Side-chain swaps in a nanobody against ClpS

The target was the ATP-dependent Clp protease adapter protein ClpS from Moraxella.

Target sequence: MSQHESDIDSQSDVVTKPEQAPEQAEVPLFHVVMHNDNFTTMDFVVFVLVEVFAHGMDKAVSLMMDIHRTGQAIVATLPKEIGEMKIAIVQEYAEEAEFPLLVTLERA

Starting nanobody, numbered sequentially along the chain: ELQLVESGGGLVQAGGSLTVSCAASGFTIELFFMGWSRQAPGKERELVAAISFISYTEYADTVKGRFTISRDNAKNTLYLQMNSLKPEDTAMYYCAATDPFGDLFKLSAYKYWGQGTQVTVSG

Here is the predicted structure of the unmutated complex.
Amino acid sequence: MSQHESDIDSQSDVVTKPEQAPEQAEVPLFHVVMHNDNFTTMDFVVFVLVEVFAHGMDKAVSLMMDIHRTGQAIVATLPKEIGEMKIAIVQEYAEEAEFPLLVTLERA
Amino acid sequence: ELQLVESGGGLVQAGGSLTVSCAASGFTIELFFMGWSRQAPGKERELVAAISFISYTEYADTVKGRFTISRDNAKNTLYLQMNSLKPEDTAMYYCAATDPFGDLFKLSAYKYWGQGTQVTVSG
Repeated sequence: MSQHESDIDSQSDVVTKPEQAPEQAEVPLFHVVMHNDNFTTMDFVVFVLVEVFAHGMDKAVSLMMDIHRTGQAIVATLPKEIGEMKIAIVQEYAEEAEFPLLVTLERA
Repeated sequence: ELQLVESGGGLVQAGGSLTVSCAASGFTIELFFMGWSRQAPGKERELVAAISFISYTEYADTVKGRFTISRDNAKNTLYLQMNSLKPEDTAMYYCAATDPFGDLFKLSAYKYWGQGTQVTVSG
């Protein structure tokens, strides 16, 4: 029972797991990629980019033009679960509007 | 509460010009299709101009070249500039809004309506 200095400090380290300060860039990030099609309107694409991805109007229009011009664009880079949630929201809007908008997730 | 309030109507001589405005409150127009319709006495309401939030515009054939729709998202306001006015343009003018899921130039797609402003063209 002689090692007084080693005991308490070691125990307190064990408690750090749940809410540790975030380490730099440890969570894998994914590109959310929006794809062009011949039926989804340009206005709907801009709506989704503002409403779901929180882009400003100018950025949303720029991304919409990129998708139209090149066939696809990265519209966000997010942790996997967040990206999946946003894609599900987009799919719900697209289904309501009857558009075949495709949004996918790719490891960044 | 979502509201659209038109203003700027009045009496104007044939050949003259007038601008009507629509102030939106309770929502921002940034993500809405916006339009102007009109209803003359004894006639059905008709859409005369519409503008998307990427500024694509459509006009009724009867007003093309004379009317210009515009939006100012910063002021949350829609405008209709009416030039070369004719007695046939006399009507109550209504501001309208709808979400981007509808057809831009289809009257029945518009869900939100103002109370209207009267435009009367004499001569």

All structures and changes in binding described here came from computation, not experiment.

The first candidate put serine in place of Phe101, a CDR3 residue whose ring lay against the target's Phe44, Phe47 and Tyr93. By the model, it was less likely to bind than the parent (the best design so far, here the starting one). It could not be placed reliably on ClpS, probably because a small polar side chain could not cover this aromatic patch.

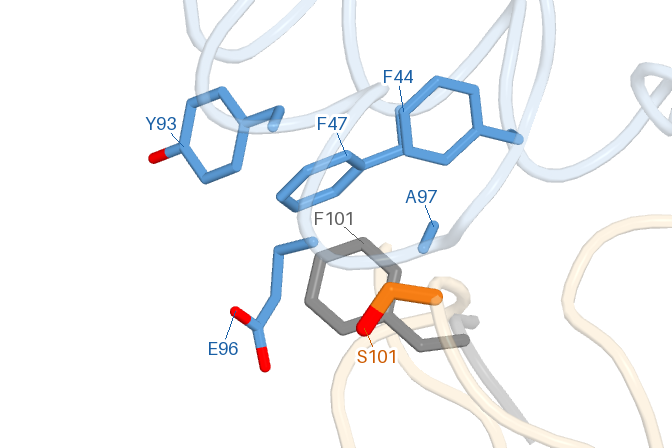
Serine (orange) in place of Phe101 (gray), with target residues including Phe44, Phe47 and Tyr93 in blue. Throughout, dashed lines are the polar contacts of just the one model drawn; a bond that most other predictions lack is treated as absent in the text.

Next came tyrosine in place of Ile54, in CDR2. The isoleucine touched the target's Met42, Asp43 and Val46, and made a backbone hydrogen bond to Asp43. The swap was predicted to impair binding. No dependable complex emerged, and the long phenol side chain may have been too bulky for this stretch of helix.

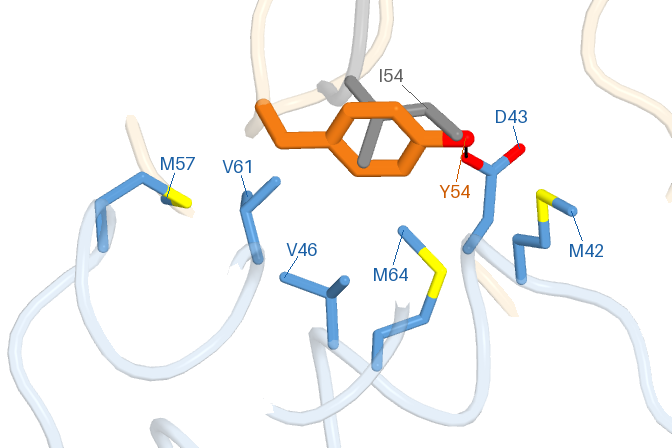
Tyrosine in place of Ile54, near target Met42, Asp43 and Val46.

Arginine in place of Asp99 changed a CDR3 residue with no lasting target contact. This candidate was far more likely to bind, by the model, and became the parent. Arg99 lay against the target's Phe47 and the binder's Phe101 reached target Glu96, although binder Phe53 and Ile54 lost their backbone hydrogen bonds to target Asp43. The added packing probably helped, as did trading a negative charge for a positive one beside an acidic surface.

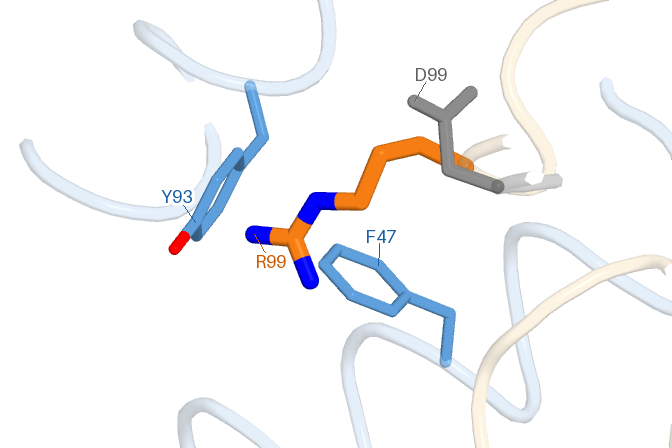
Arginine in place of Asp99, with target Phe47 and Tyr93.

Asparagine in place of Phe101 removed a ring that now touched the target's Phe44, Phe47, Tyr93, Glu96 and Ala97. Predicted binding fell sharply. The model gave no trustworthy arrangement, and a short polar amide was presumably a poor partner for the target's rings.

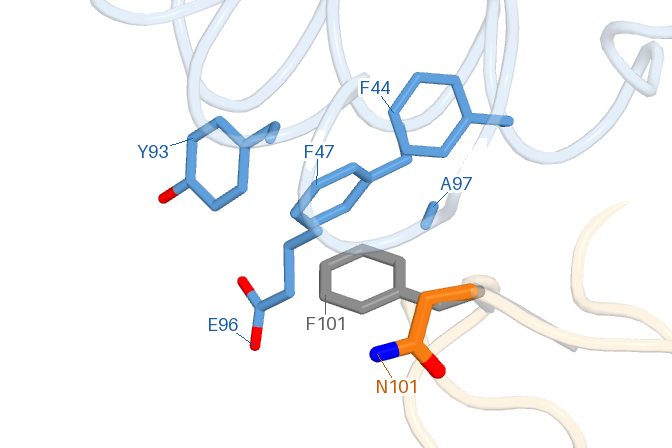
Asparagine in place of Phe101, with target Phe44, Phe47 and Tyr93.

Tryptophan in place of Phe101 offered the same patch a larger aromatic group. It was predicted to impair binding greatly. Yet the indole kept all those neighbours and also reached the target's Phe99, so the contacts did not explain the loss. Its shape may simply have fitted less well.

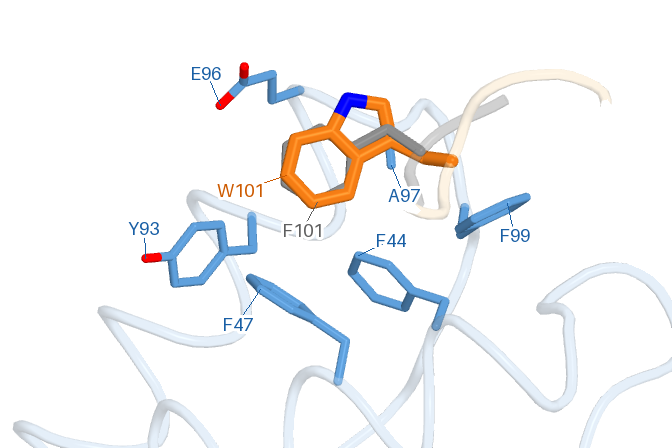
Tryptophan in place of Phe101, with target Phe44, Phe47, Tyr93 and Phe99.

One candidate combined tyrosine in place of Phe53 with alanine in place of Pro100. The phenylalanine touched the target's Asp43, Val46, Phe47 and Met57, and the proline touched Phe47. The model rated this pair much less likely to bind. Tyr53 let go of Val46 and Met57, Ala100 made no stable contact, and binder Phe101 lost target Tyr93 and Glu96. Backbone hydrogen bonds from binder positions 53 and 54 to Asp43 returned, and binder Arg99 formed a salt bridge with target Glu51, but these apparently did not compensate. Neither swap could be blamed alone.

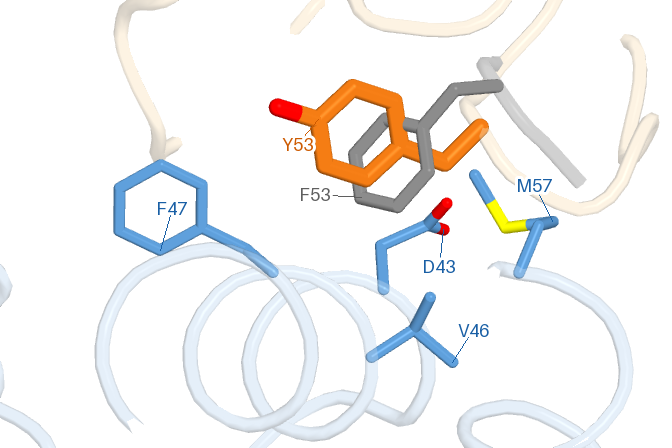
Tyrosine in place of Phe53, with target Asp43, Val46, Phe47 and Met57.

Tryptophan in place of Arg99 exchanged the charged side chain lying on the target's Phe47 for a neutral aromatic one. A large loss of binding was predicted. The nanobody had no well-defined placement, suggesting that a broad, flat surface could not substitute for arginine.

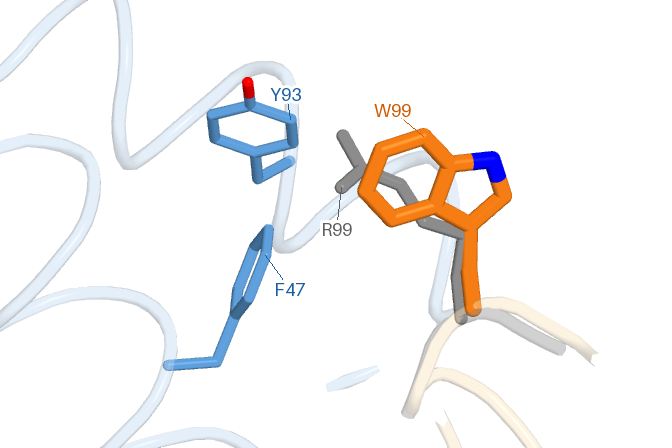
Tryptophan in place of Arg99, with target Phe47 and Tyr93.

Aspartate in place of Lys111 reversed a CDR3 charge that had no regular contact with ClpS. Predicted binding was essentially unchanged, and the parent was kept. The aspartate also stayed clear of the target, so charge seemed to matter little here.

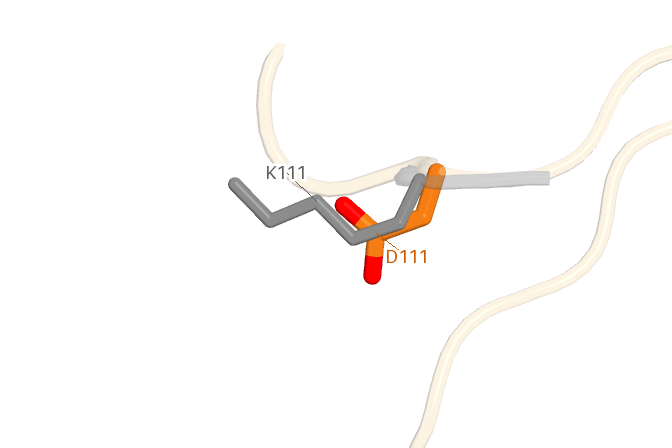
Aspartate in place of Lys111, with no target residue close enough to draw.

Methionine in place of Arg99 kept a long, flexible chain at the position touching the target's Phe47, but without a charge. By the model, binding became far less likely. No reliable complex was found, which suggested that length and flexibility were not enough.

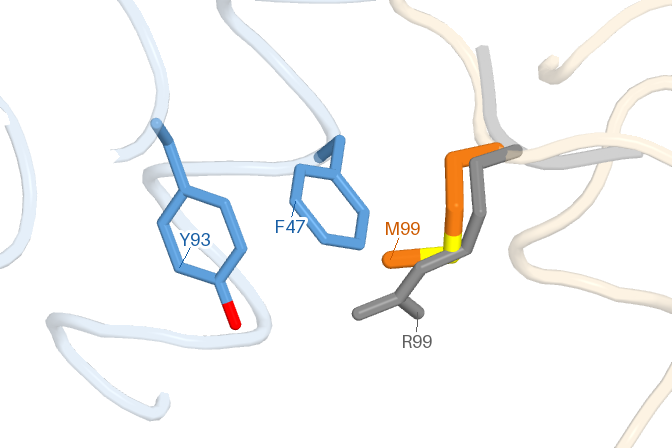
Methionine in place of Arg99, with target Phe47 and Tyr93.

Another candidate had methionine in place of both Arg99 and Phe101, which together covered the target's Phe47 and the aromatic patch around it. The swaps were predicted to impair binding severely. The binding geometry was left uncertain, and because methionine at 99 was already damaging alone, the effect at 101 could not be separated.

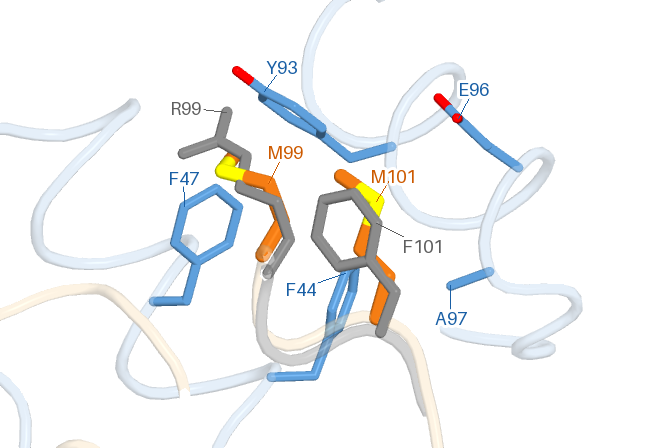
Methionine in place of Arg99 and Phe101, with target Phe44, Phe47 and Tyr93.

Arginine in place of Phe101 brought a positive charge to the position touching the target's aromatic patch and Glu96. This candidate was much less likely to bind, by the model. It had no convincing position on ClpS. The patch probably needed a nonpolar ring, despite the acid at its edge.

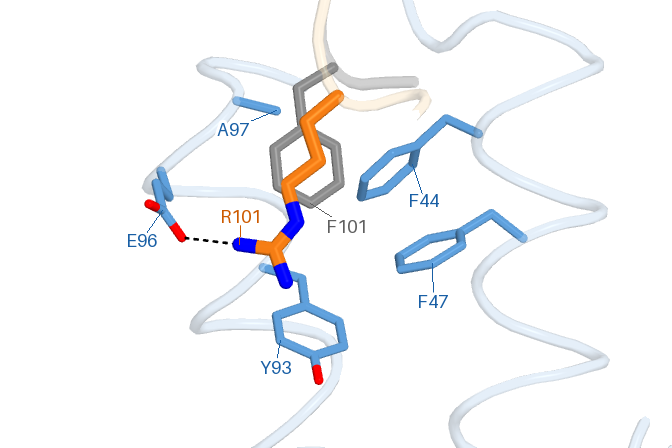
Arginine in place of Phe101, with target Phe44, Phe47, Tyr93 and Glu96.

In CDR1, asparagine in place of Phe33 removed a ring resting on the target's Asp43. The predicted chance of binding held about level, and the parent stayed. Asn33 made no lasting contact, binder Glu30 left target Met57, and Asp43 lost its hydrogen bond from binder Ser52 and its packing with binder Ile54. Those contacts appeared dispensable in this setting.

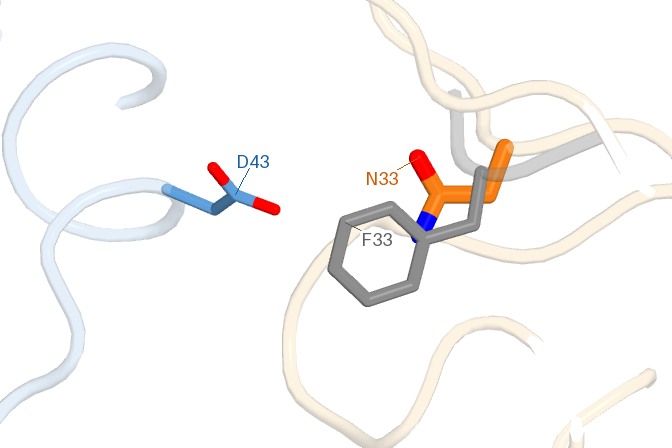
Asparagine in place of Phe33, with target Asp43.

Glutamate in place of Ser52 altered the CDR2 residue that hydrogen-bonded to the target's Asp43. The swap was predicted to impair binding. Glu52 set its negative charge close to that aspartate, and binder Phe53 came off target Phe47. Repulsion was a likelier cause than the missing hydrogen bond, whose loss had just been tolerated.

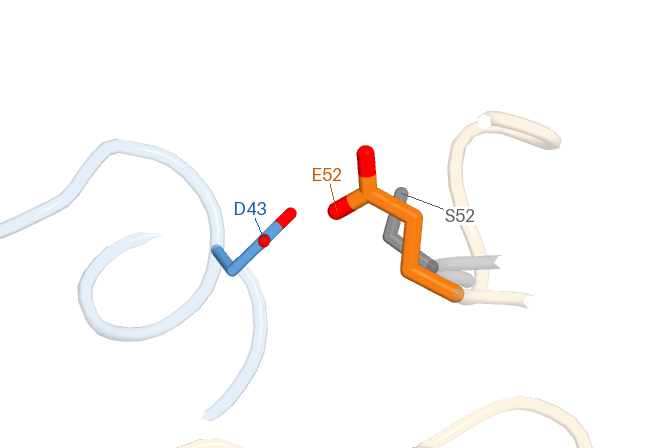
Glutamate in place of Ser52, with target Asp43.

Isoleucine in place of Leu31 was paired with leucine in place of Phe33. On the target, the old leucine touched Phe47 and Val50, and the ring touched Asp43. The model found binding about equally likely, so neither swap was kept. Ile31 held both partners and added target Glu51 and Met57, while Leu33 only grazed Asp43. Elsewhere, gains such as a salt bridge from binder Arg99 to target Glu96 may have offset packing lost by the binder's Phe53 and Ile54.

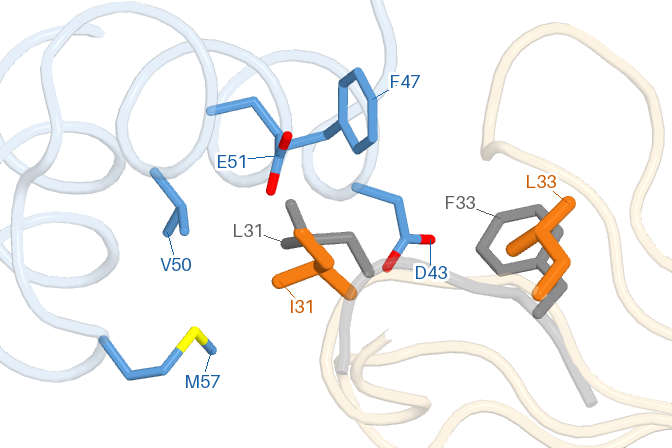
Isoleucine in place of Leu31 and leucine in place of Phe33, with target Asp43, Phe47 and Val50.

Alanine in place of Arg99 cut the side chain on the target's Phe47 back to a methyl group. Binding was predicted to suffer greatly. The model could not settle on a complex, plausibly because both reach and charge were gone.

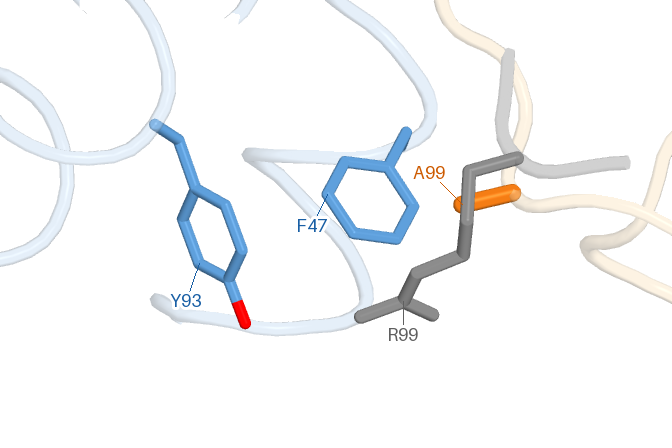
Alanine in place of Arg99, with target Phe47 and Tyr93.

Histidine in place of Phe33 made the ring against the target's Asp43 smaller and more polar. By the model, this candidate was far less likely to bind. His33 still touched Asp43, but binder Ser52 lost its hydrogen bond there and binder Leu31 lost target Phe47. Asparagine had shed the same bond harmlessly, so the lost packing may have mattered more, though it hardly explained so large a drop.

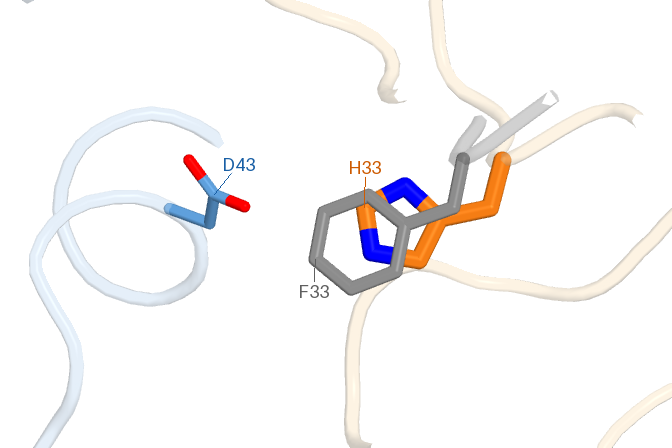
Histidine in place of Phe33, with target Asp43.

Phenylalanine in place of Leu31 came with glutamine in place of Phe33, changing residues that touched the target's Phe47, Val50 and Asp43. Together they were predicted to impair binding heavily. No credible arrangement resulted. Crowding at position 31 was one possible cause, but neither swap was tried alone.

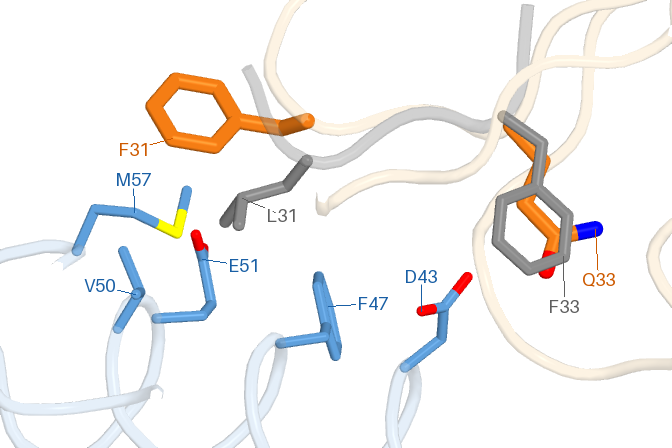
Phenylalanine in place of Leu31 and glutamine in place of Phe33, with target Asp43, Phe47 and Val50.

Isoleucine in place of Phe53 was combined with serine in place of Pro100. Both old residues touched the target's Phe47, and the ring also met its Asp43, Val46 and Met57. The pair was predicted to improve binding, and this candidate became the parent. Ile53 touched only Asp43, to which it and Ile54 regained backbone hydrogen bonds, while Ser100 had no persistent contact. The binder's Phe101 exchanged target Tyr93 and Glu96 for target Phe99. The loops may have seated better, but the same hydrogen bonds had appeared with the tyrosine and alanine pair, so they could not explain the gain alone. Nor could either swap take sole credit.

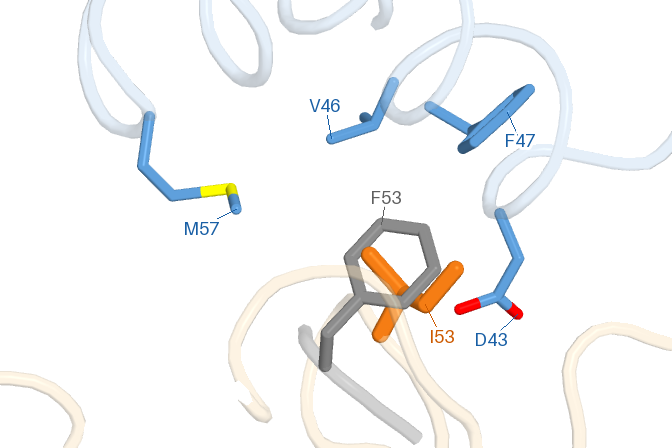
Isoleucine in place of Phe53, with target Asp43, Val46, Phe47 and Met57.

Methionine in place of Leu104 changed a CDR3 residue that did not consistently touch ClpS. By the model, the candidate was more likely to bind, and the swap was kept. Met104 made no regular contact either, so the interface offered no explanation, although an effect on loop shape was possible.

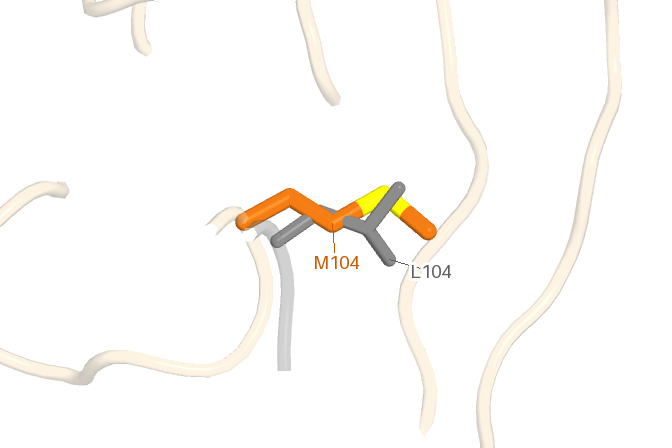
Methionine in place of Leu104, with no target residue close enough to draw.

That candidate was the best overall, carrying Ile53, Arg99, Ser100 and Met104. Its interface was modelled with confidence, and it was predicted to be far more likely to bind than the starting nanobody.

Final sequence: ELQLVESGGGLVQAGGSLTVSCAASGFTIELFFMGWSRQAPGKERELVAAISIISYTEYADTVKGRFTISRDNAKNTLYLQMNSLKPEDTAMYYCAATRSFGDMFKLSAYKYWGQGTQVTVSG

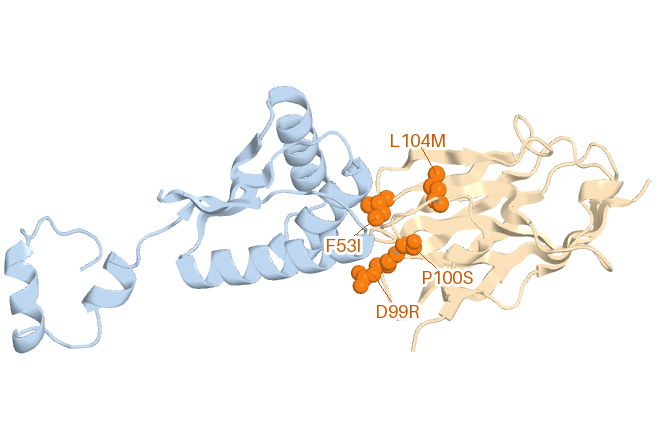
The final complex, with ClpS pale blue, the nanobody pale orange and the side chains that differ from the start as orange spheres.

The predictions favored a binder whose CDR3 covered the target's aromatic patch around Phe44 and Phe47. Binder position 101 did best with phenylalanine, ahead of polar, charged and larger side chains. Position 99 did best with arginine, probably because it combined reach with positive charge, and the acidic and neutral alternatives all fared far worse.

Around the target's Asp43, the predictions favored a small, uncharged serine at binder position 52 and isoleucine at 54, with glutamate at 52 and tyrosine at 54 to be avoided. They also preferred Ile53 and Ser100 as a pair, and methionine at 104 outside the contact surface. In CDR1, an aliphatic side chain at 31 suited the target's Phe47 and Val50. Binder position 33 could do without its ring, but histidine there was strongly disfavored, as was glutamine combined with phenylalanine at 31.